Interviewer: The starting design is a nanobody against a DNA-binding response regulator of the OmpR family, from Brevundimonas.

The target sequence is: MENYLAAILTPAGKRRLDLTLTEFRILAHMVRTPLRVFSRSEIMQACFPNQSVLERTIDSHVSHLRRKLDAADAAGLLTNVRGVGYRLEAEV

The nanobody starts as: EVQLQESGGGLVQAGGSLRLSCAASGSTFSRYVMGWYRQAPGKQREVVAVIAHDGYTNYVDSVKGRFTISRDNAKNTVYLQMNSLKPEDTAVYYCNVLEVGPTADGEWGKGTLVTVSS

Folding the sequences together gives this model.
């Protein structure tokens, strides 16, 4: 369920970004330190406190979030650093 | 469109407290995730805290336990209670929706200056 509204800046202008709770938590955590690579373990602990979740579940939520960013003409903003984790870029 | 005005900054001694306010005008404030940001001289703007419409909050580690973000949707206002202030908290503080993306110019207000003296 998409209940969380944020904005995304693109070269074409500001776009609305409708997020699920989980997508919002991931994004909110990552915007704290742009360009930092966040491990799956760190994302799990920050976004799913007191829960046991699989890393595959994290990858699924990140994939959905990335797809929304692509649709908003911000492809490349959220990247996978293979073997390390995920990073929010400063530019696309 | 949301228009935002920050207030409540000032000069305070280390260990002191300030409460910042962010008055929003326009439609749809209550649906946006809101945030407080700060920019110290010569540094990039950074998020300090975010708050969703349902009360969910998140803070950067450097302010956890000292700062509290809150919102009053009936008054279209976001607050930042800042306790145990340190000189490193000195910055211009801005209120905005949660915003990500390239450095394209967003509409930021003038902010409110917080100066923490040692």
């Amino acid at each position: 369920m998409e209940n969380y509204l944020a904005a995304i800046l693109t070269p074409a202008g500001k776009r609305r970004l409708d997020l699920t709770l989980t997508e919002f938590r991931i994004l909110a955590h990552m915007v704290r330190t742009p360009l930092r690579v966040f491990s799956r373990s760190e994302i799990m602990q920050a976004c799913f406190p007191n829960q046991s979740v699989l890393e595959r579940t994290i990858d699924s939520h990140v994939s959905h979030l990335r797809r929304k960013l692509d649709a908003a003409d911000a492809a490349g903003l959220l990247t996978n650093v293979r073997g390390v984790g995920y990073r929010l870029e400063a530019e696309v | 469109e949301v228009q935002l005005q920050e207030s409540g900054g000032g000069l305070v001694q280390a260990g002191g407290s300030l409460r910042l306010s962010c008055a929003a005008s326009g439609s749809t404030f209550s649906r946006y995730v809101m945030g407080w940001y700060r920019q110290a001289p010569g540094k990039q703007r950074e998020v300090v805290a975010v708050i969703a419409h349902d009360g969910y909050t998140n803070y950067v580690d450097s302010v956890k336990g000292r700062f509290t973000i809150s919102r009053d949707n009936a008054k279209n206002t976001v607050y930042l209670q800042m306790n145990s202030l340190k000189p490193e908290d000195t910055a211009v503080y801005y209120c905005n929706v949660l915003e990500v993306g390239p450095t394209a110019d967003g509409e930021w207000g003038k902010g409110t200056l917080v100066t923490v003296s040692s």

Numbering each chain sequentially, with no antibody scheme, how does it sit?

Designer: Its CDR1 and CDR3 form backbone hydrogen bonds along a target strand, at Leu5, Ala7 and Leu9. CDR2 covers the target's Tyr4 and helical Phe24, while framework Asp61 makes a salt bridge with target Arg32. All structures and binding effects here are computed, and would need experiments to confirm them.

Interviewer: In the first trial, which way does affinity move with the binder swap p.Arg31Leu?

Designer: Nowhere much, by prediction. Arginine and leucine both rest against target Leu5, suggesting that this CDR1 contact needs no charge. Arg31 stays.

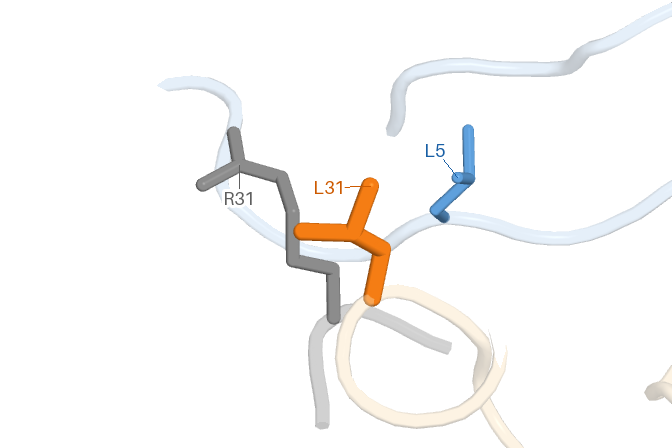
The p.Arg31Leu swap is shown beside target Leu5, with the old side chain gray, the new one orange and target residues blue. In every panel, a dashed line is a polar contact in that particular model; some don't hold up in repeat predictions, and the text doesn't count them.

Interviewer: Would p.Asn58Leu with p.Leu98Phe be a step backward?

Designer: No, a predicted step forward. In CDR2, Leu58 settles against target Arg32, which asparagine only grazed. In CDR3, Phe98 keeps leucine's contacts with target Ala6, Ala7 and Phe24 and adds Ala28 and Val31. The larger ring plausibly fills this hydrophobic patch better, though either swap could be responsible. Both carry forward.

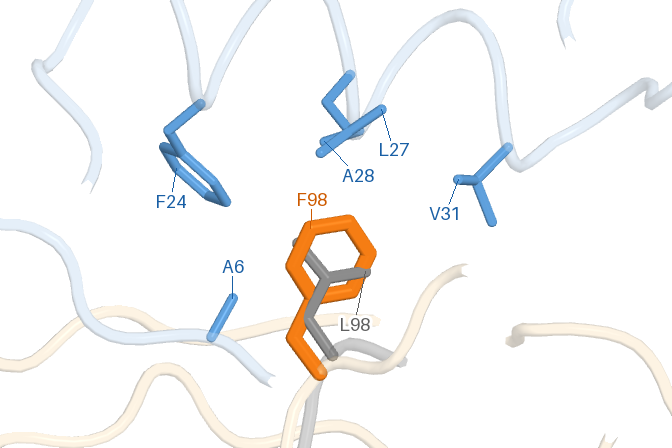
The p.Leu98Phe swap is shown with target Ala6, Phe24, Leu27, Ala28 and Val31.

Interviewer: Does adding p.Glu99Gln give tighter binding than the best design so far?

Designer: Yes, tighter in the prediction. Glu99 lay against target Ala7, and glutamine touches Leu9 as well. Nearby, binder Phe98 reaches target Leu27, and binder Gly101 gains a backbone hydrogen bond with target Glu91. A neutral side chain may sit more comfortably over these nonpolar strand residues. Gln99 is kept.

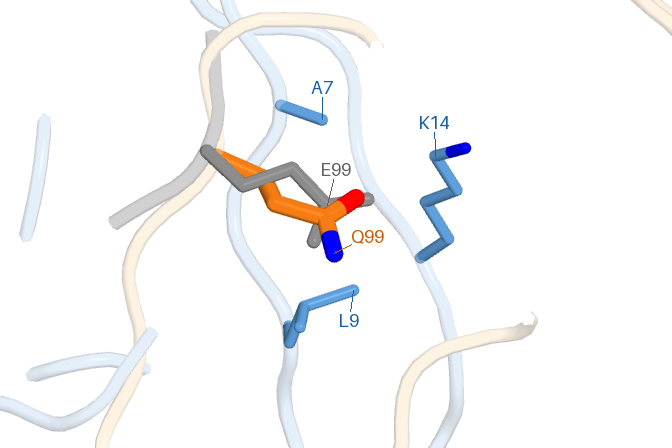
The p.Glu99Gln swap is shown with target Ala7, Leu9 and Lys14.

Interviewer: Tag p.Tyr32Trp, p.Val100Ile, p.Gly101Lys and p.Pro102Gly together: better, worse or tie?

Designer: Better, as computed. Trp32 extends tyrosine's coverage of the target strand to Ala7. Ile100 keeps valine's backbone bonds and hydrophobic contacts, adding target Ile8 and Ala90. Lys101 supplies a salt bridge to target Glu91, while Gly102 largely gives up proline's contact with target Leu77. Fuller packing and charge pairing probably help, but the credit cannot be divided. This becomes the best design so far.

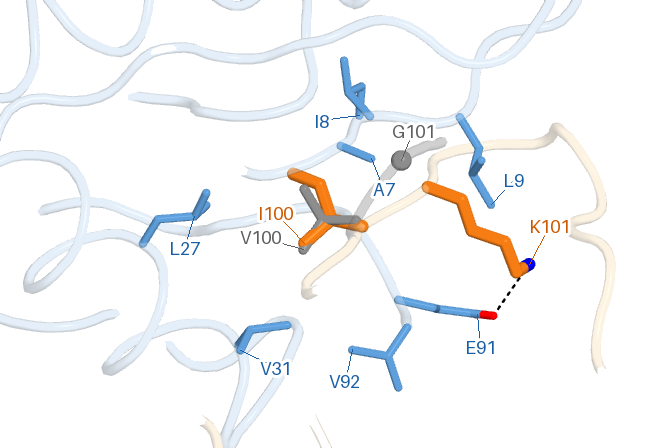
The p.Val100Ile and p.Gly101Lys swaps are shown with target Ala7, Ile8, Leu9, Leu27, Val31, Glu91 and Val92.

Interviewer: Where does affinity go with p.Ala52Phe and p.Lys101Val?

Designer: Sharply downward, the prediction says. Phe52 reaches beyond target Tyr4 to Leu21 and Phe24, but its neighbor His53 loses a hydrogen bond to target Asn3. Val101 cannot form the salt bridge with target Glu91. Crowding in CDR2, the missing charge or both could be at fault, and neither swap stays.

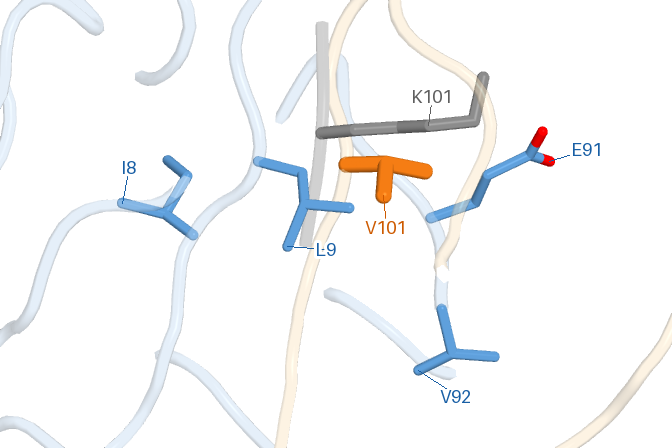
The p.Lys101Val swap is shown with target Ile8, Leu9, Glu91 and Val92.

Interviewer: Would p.Tyr59Gln with p.Thr103Arg set the binder back?

Designer: No, the predicted effect is more like standing still. Gln59 loses the hydrogen bond that tyrosine's backbone made to target Arg32. Arg103, where threonine had little contact, lies against target Pro11 and bonds to the backbone of Leu9. Loss and gain may cancel, and the design stays as it was.

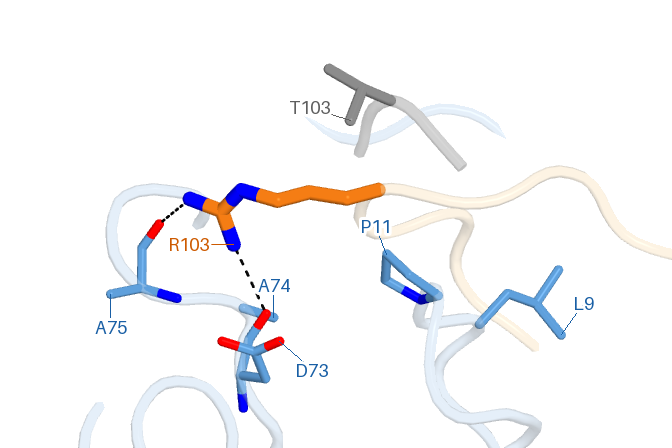
The p.Thr103Arg swap is shown with target Leu9, Pro11, Asp73, Ala74 and Ala75.

Interviewer: Does a variant with p.Asp54Ile, p.Tyr59Phe, p.Ile100Val and p.Gly102Ile bind more tightly?

Designer: No, it is expected to bind far less tightly, and it is dropped. Its placement is too uncertain to read new contacts. Isoleucine cannot reproduce Asp54's hydrogen bond to target Tyr4, and valine shortens a well-packed Ile100, but these are only suspects.

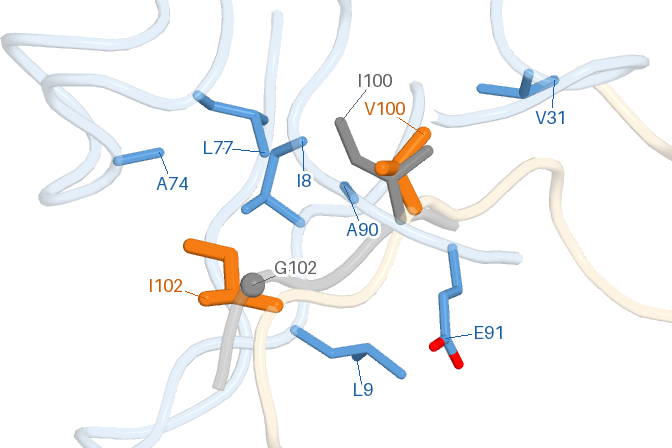
The p.Ile100Val and p.Gly102Ile swaps are shown with target Ile8, Leu9, Val31, Ala74, Leu77, Ala90 and Glu91.

Interviewer: Better, worse or tie for p.Trp32Tyr, p.Leu58Asn, p.Gln99Ile and p.Ile100Asn?

Designer: Much worse in the prediction, again without a dependable binding arrangement, so none is kept. Positions 32 and 58 revert to their starting residues, and a polar asparagine replaces the isoleucine that nestled among target Ile8, Leu27 and Val31. That could be costly, though no single cause can be identified.

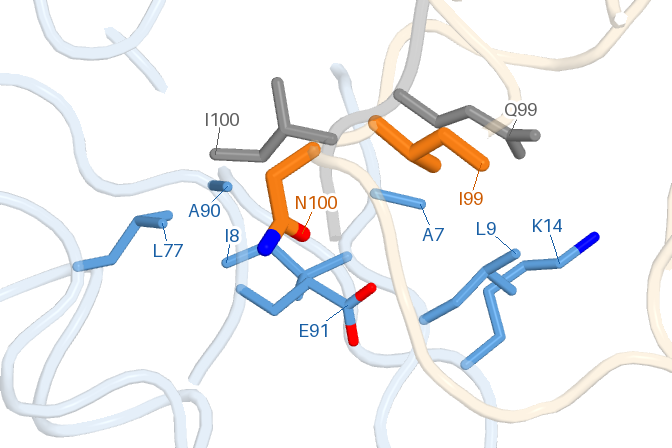
The p.Ile100Asn and p.Gln99Ile swaps are shown with target Ala7, Ile8, Leu9, Lys14, Leu77, Ala90 and Glu91.

Interviewer: Which direction do p.Asp54Gly, p.Leu58Ile, p.Tyr59Phe and p.Val97Ala take affinity?

Designer: Steeply downward, as modelled, and they are discarded. No reliable fit emerges to explain it. Glycine removes the side chain that bonded to target Tyr4, and isoleucine reshapes the one against target Ala28, His29 and Arg32. Val97 had hardly any target contact to lose.

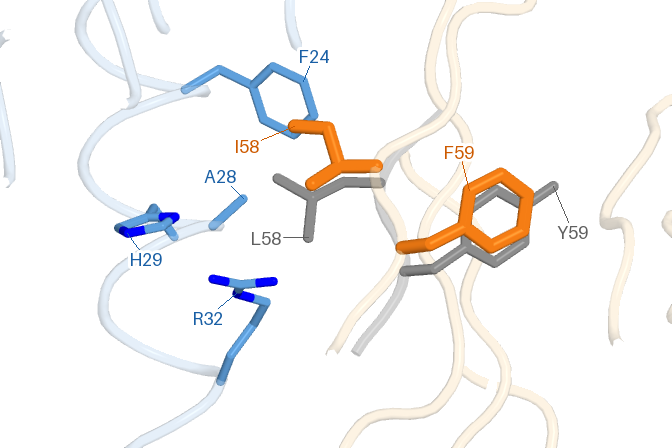
The p.Leu58Ile and p.Tyr59Phe swaps, laid onto the earlier design's pose, are shown with target Phe24, Ala28, His29 and Arg32.

Interviewer: Would p.Asp54Glu alone be a step backward?

Designer: Yes, predicted binding worsens. Glutamate still touches target Tyr4 and hydrogen-bonds to it, so the contacts don't explain the drop. Perhaps the longer, more flexible side chain holds that geometry less easily. Asp54 stays.

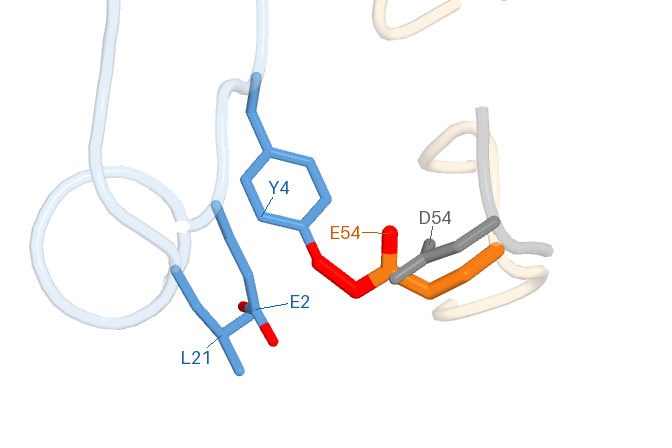
The p.Asp54Glu swap is shown with target Glu2, Tyr4 and Leu21.

Interviewer: Do p.His53Asn, p.Gln99Ile, p.Ile100Asn and p.Lys101Val tighten binding over the best design so far?

Designer: No, the computed binding is far weaker. Asn53 loses histidine's hydrogen bond to target Asn3. Ile99 keeps glutamine's contacts, but Asn100 gives up the backbone pairing with the target strand and most of the hydrophobic packing, and Val101 lets go of target Glu91. Both CDR2 and CDR3 seem to loosen, and nothing carries forward.

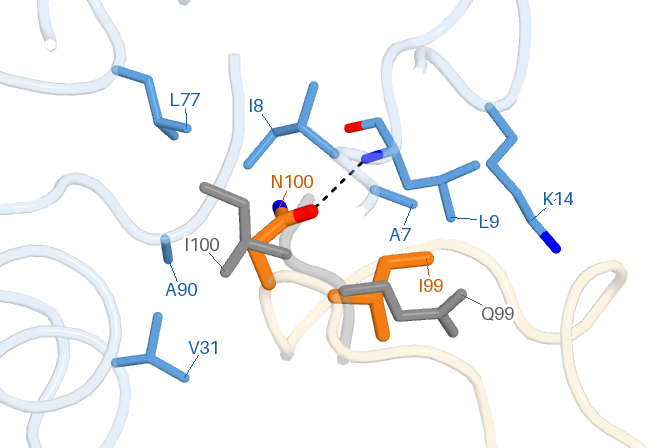
The p.Ile100Asn and p.Gln99Ile swaps are shown with target Ala7, Ile8, Leu9, Lys14, Val31, Leu77 and Ala90.

Interviewer: How would you tag p.Val33Tyr, p.Val97Thr, p.Lys101Phe and p.Thr103Glu?

Designer: Far worse, by prediction, so they are set aside. Tyr33 keeps valine's contacts and reaches the target backbone from Leu19 to Leu21. Phe101 trades the salt bridge for hydrophobic neighbors, including target Val31 and Leu77, while positions 97 and 103 remain peripheral. The whole nanobody shifts, which suggests that the bulky rings gain contacts at the expense of the original fit.

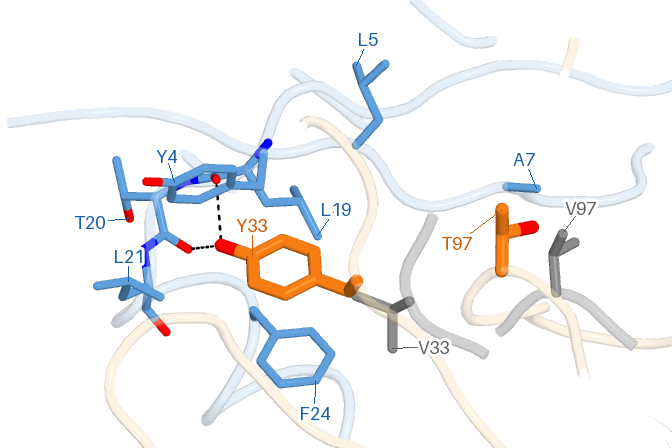
The p.Val33Tyr and p.Val97Thr swaps are shown with target Tyr4, Leu5, Ala7, Leu19, Thr20, Leu21 and Phe24.

Interviewer: Which way does affinity move with p.Asp54Lys?

Designer: A long way down in the prediction. Lysine only brushes target Tyr4, losing aspartate's hydrogen bond, and the distant bridge between binder Lys101 and target Glu91 also disappears. Taken with the glutamate result, this suggests that both length and charge matter here. Asp54 remains.

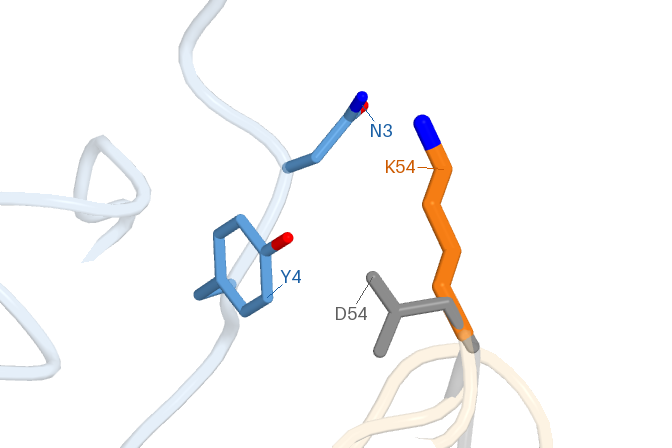
The p.Asp54Lys swap is shown with target Asn3 and Tyr4.

Interviewer: Would p.Gln99Leu with p.Ile100Tyr be a setback?

Designer: Yes, a large predicted one, and both are rejected. Leu99 touches the same residues as glutamine. Tyr100 keeps the strand bonds but leaves target Ile8 and Leu27 for Leu77 and Leu88, and binder Lys101 loses its backbone bond with target Glu91. The ring may be too big for isoleucine's niche, though it is not tested alone.

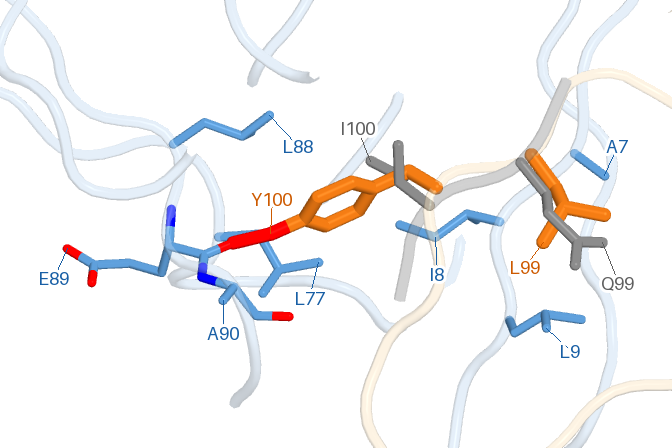
The p.Ile100Tyr and p.Gln99Leu swaps are shown with target Ala7, Ile8, Leu9, Leu77, Leu88, Glu89 and Ala90.

Interviewer: Does the variant with p.Tyr59Asp and p.Gln99Tyr hold the target more tightly?

Designer: No, much less tightly, as computed, so neither stays. Asp59 preserves the backbone bond to target Arg32, and Tyr99 adds target Lys14 to glutamine's contacts. Binder Ile100 slips from target Ala90 and binder Lys101 from target Leu9, but these modest changes don't clearly explain so large a drop.

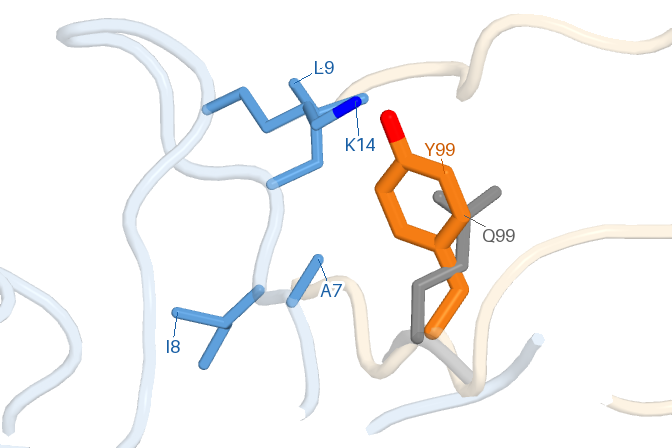
The p.Gln99Tyr swap is shown with target Ala7, Ile8, Leu9 and Lys14.

Interviewer: Better, worse or tie with p.Val33Ile, p.His53Asn, p.Ile100Asn and p.Lys101Val?

Designer: Far worse in the modelling, and none is retained. Ile33 matches valine's contacts, but Asn53 falls away from target Asn3, Asn100 loses the hydrophobic packing, Val101 loses target Glu91, and the nanobody shifts. Gln99 is intact this time, so keeping it evidently does not rescue those losses.

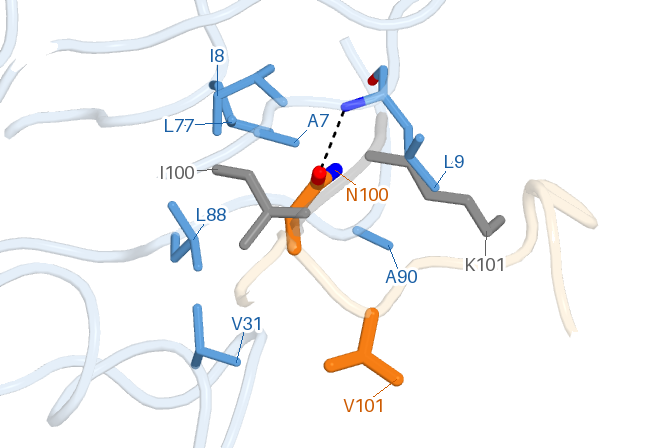
The p.Ile100Asn and p.Lys101Val swaps are shown with target Ala7, Ile8, Leu9, Val31, Leu77, Leu88 and Ala90.

Interviewer: Where does p.Tyr56Asn take affinity?

Designer: It is predicted to stay about level. Asparagine gives up the ring's packing against target Phe24 and Arg25 but still hydrogen-bonds to Arg25, suggesting that the ring is dispensable at this CDR2 position. With no gain, Tyr56 stays.

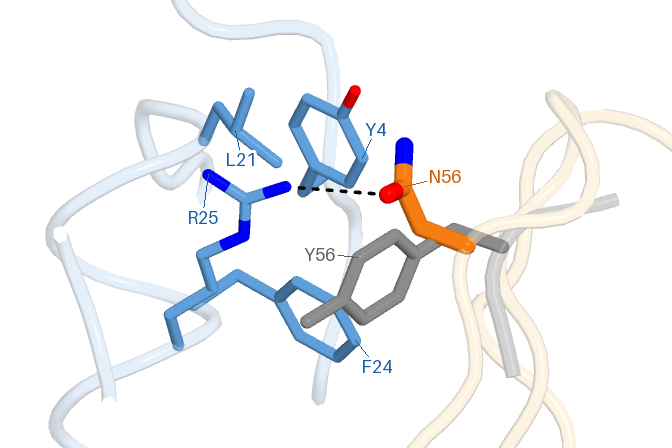
The p.Tyr56Asn swap is shown with target Tyr4, Leu21, Phe24 and Arg25.

Interviewer: Which design comes out best overall?

Designer: The one from the fourth trial, carrying p.Tyr32Trp, p.Asn58Leu, p.Leu98Phe, p.Glu99Gln, p.Val100Ile, p.Gly101Lys and p.Pro102Gly. It is predicted to bind far better than the start, with a confidently modelled interface.

Its sequence is: EVQLQESGGGLVQAGGSLRLSCAASGSTFSRWVMGWYRQAPGKQREVVAVIAHDGYTLYVDSVKGRFTISRDNAKNTVYLQMNSLKPEDTAVYYCNVFQIKGTADGEWGKGTLVTVSS

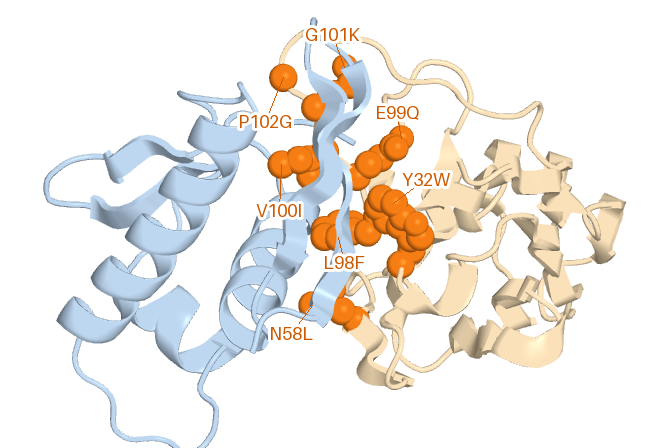
The whole final complex is shown with the target pale blue, the binder pale orange and side chains that differ from the start as orange spheres.

Interviewer: So what does this target want from a binder?

Designer: The predictions favor backbone pairing with its Leu5 to Leu9 strand, through binder Val33, Phe98 and Ile100, with Trp32 and a neutral Gln99 lying alongside. They favor an aromatic at binder position 98 and a branched hydrophobic residue at 100, filling the patch around target Leu27 and Val31, and a lysine at 101 facing target Glu91. In CDR2 they favor His53 against target Asn3, a short, acidic Asp54 against target Tyr4, and Leu58 by target Arg32, which also pairs with framework Asp61. Binder positions 31 and 56 appear tolerant.

The clearest thing to avoid is lengthening Asp54 or reversing its charge. The other warnings come from combined swaps and are less certain: asparagine at 53 or 100, losing the charge at 101, and large rings at 33, 52, 99 or 100.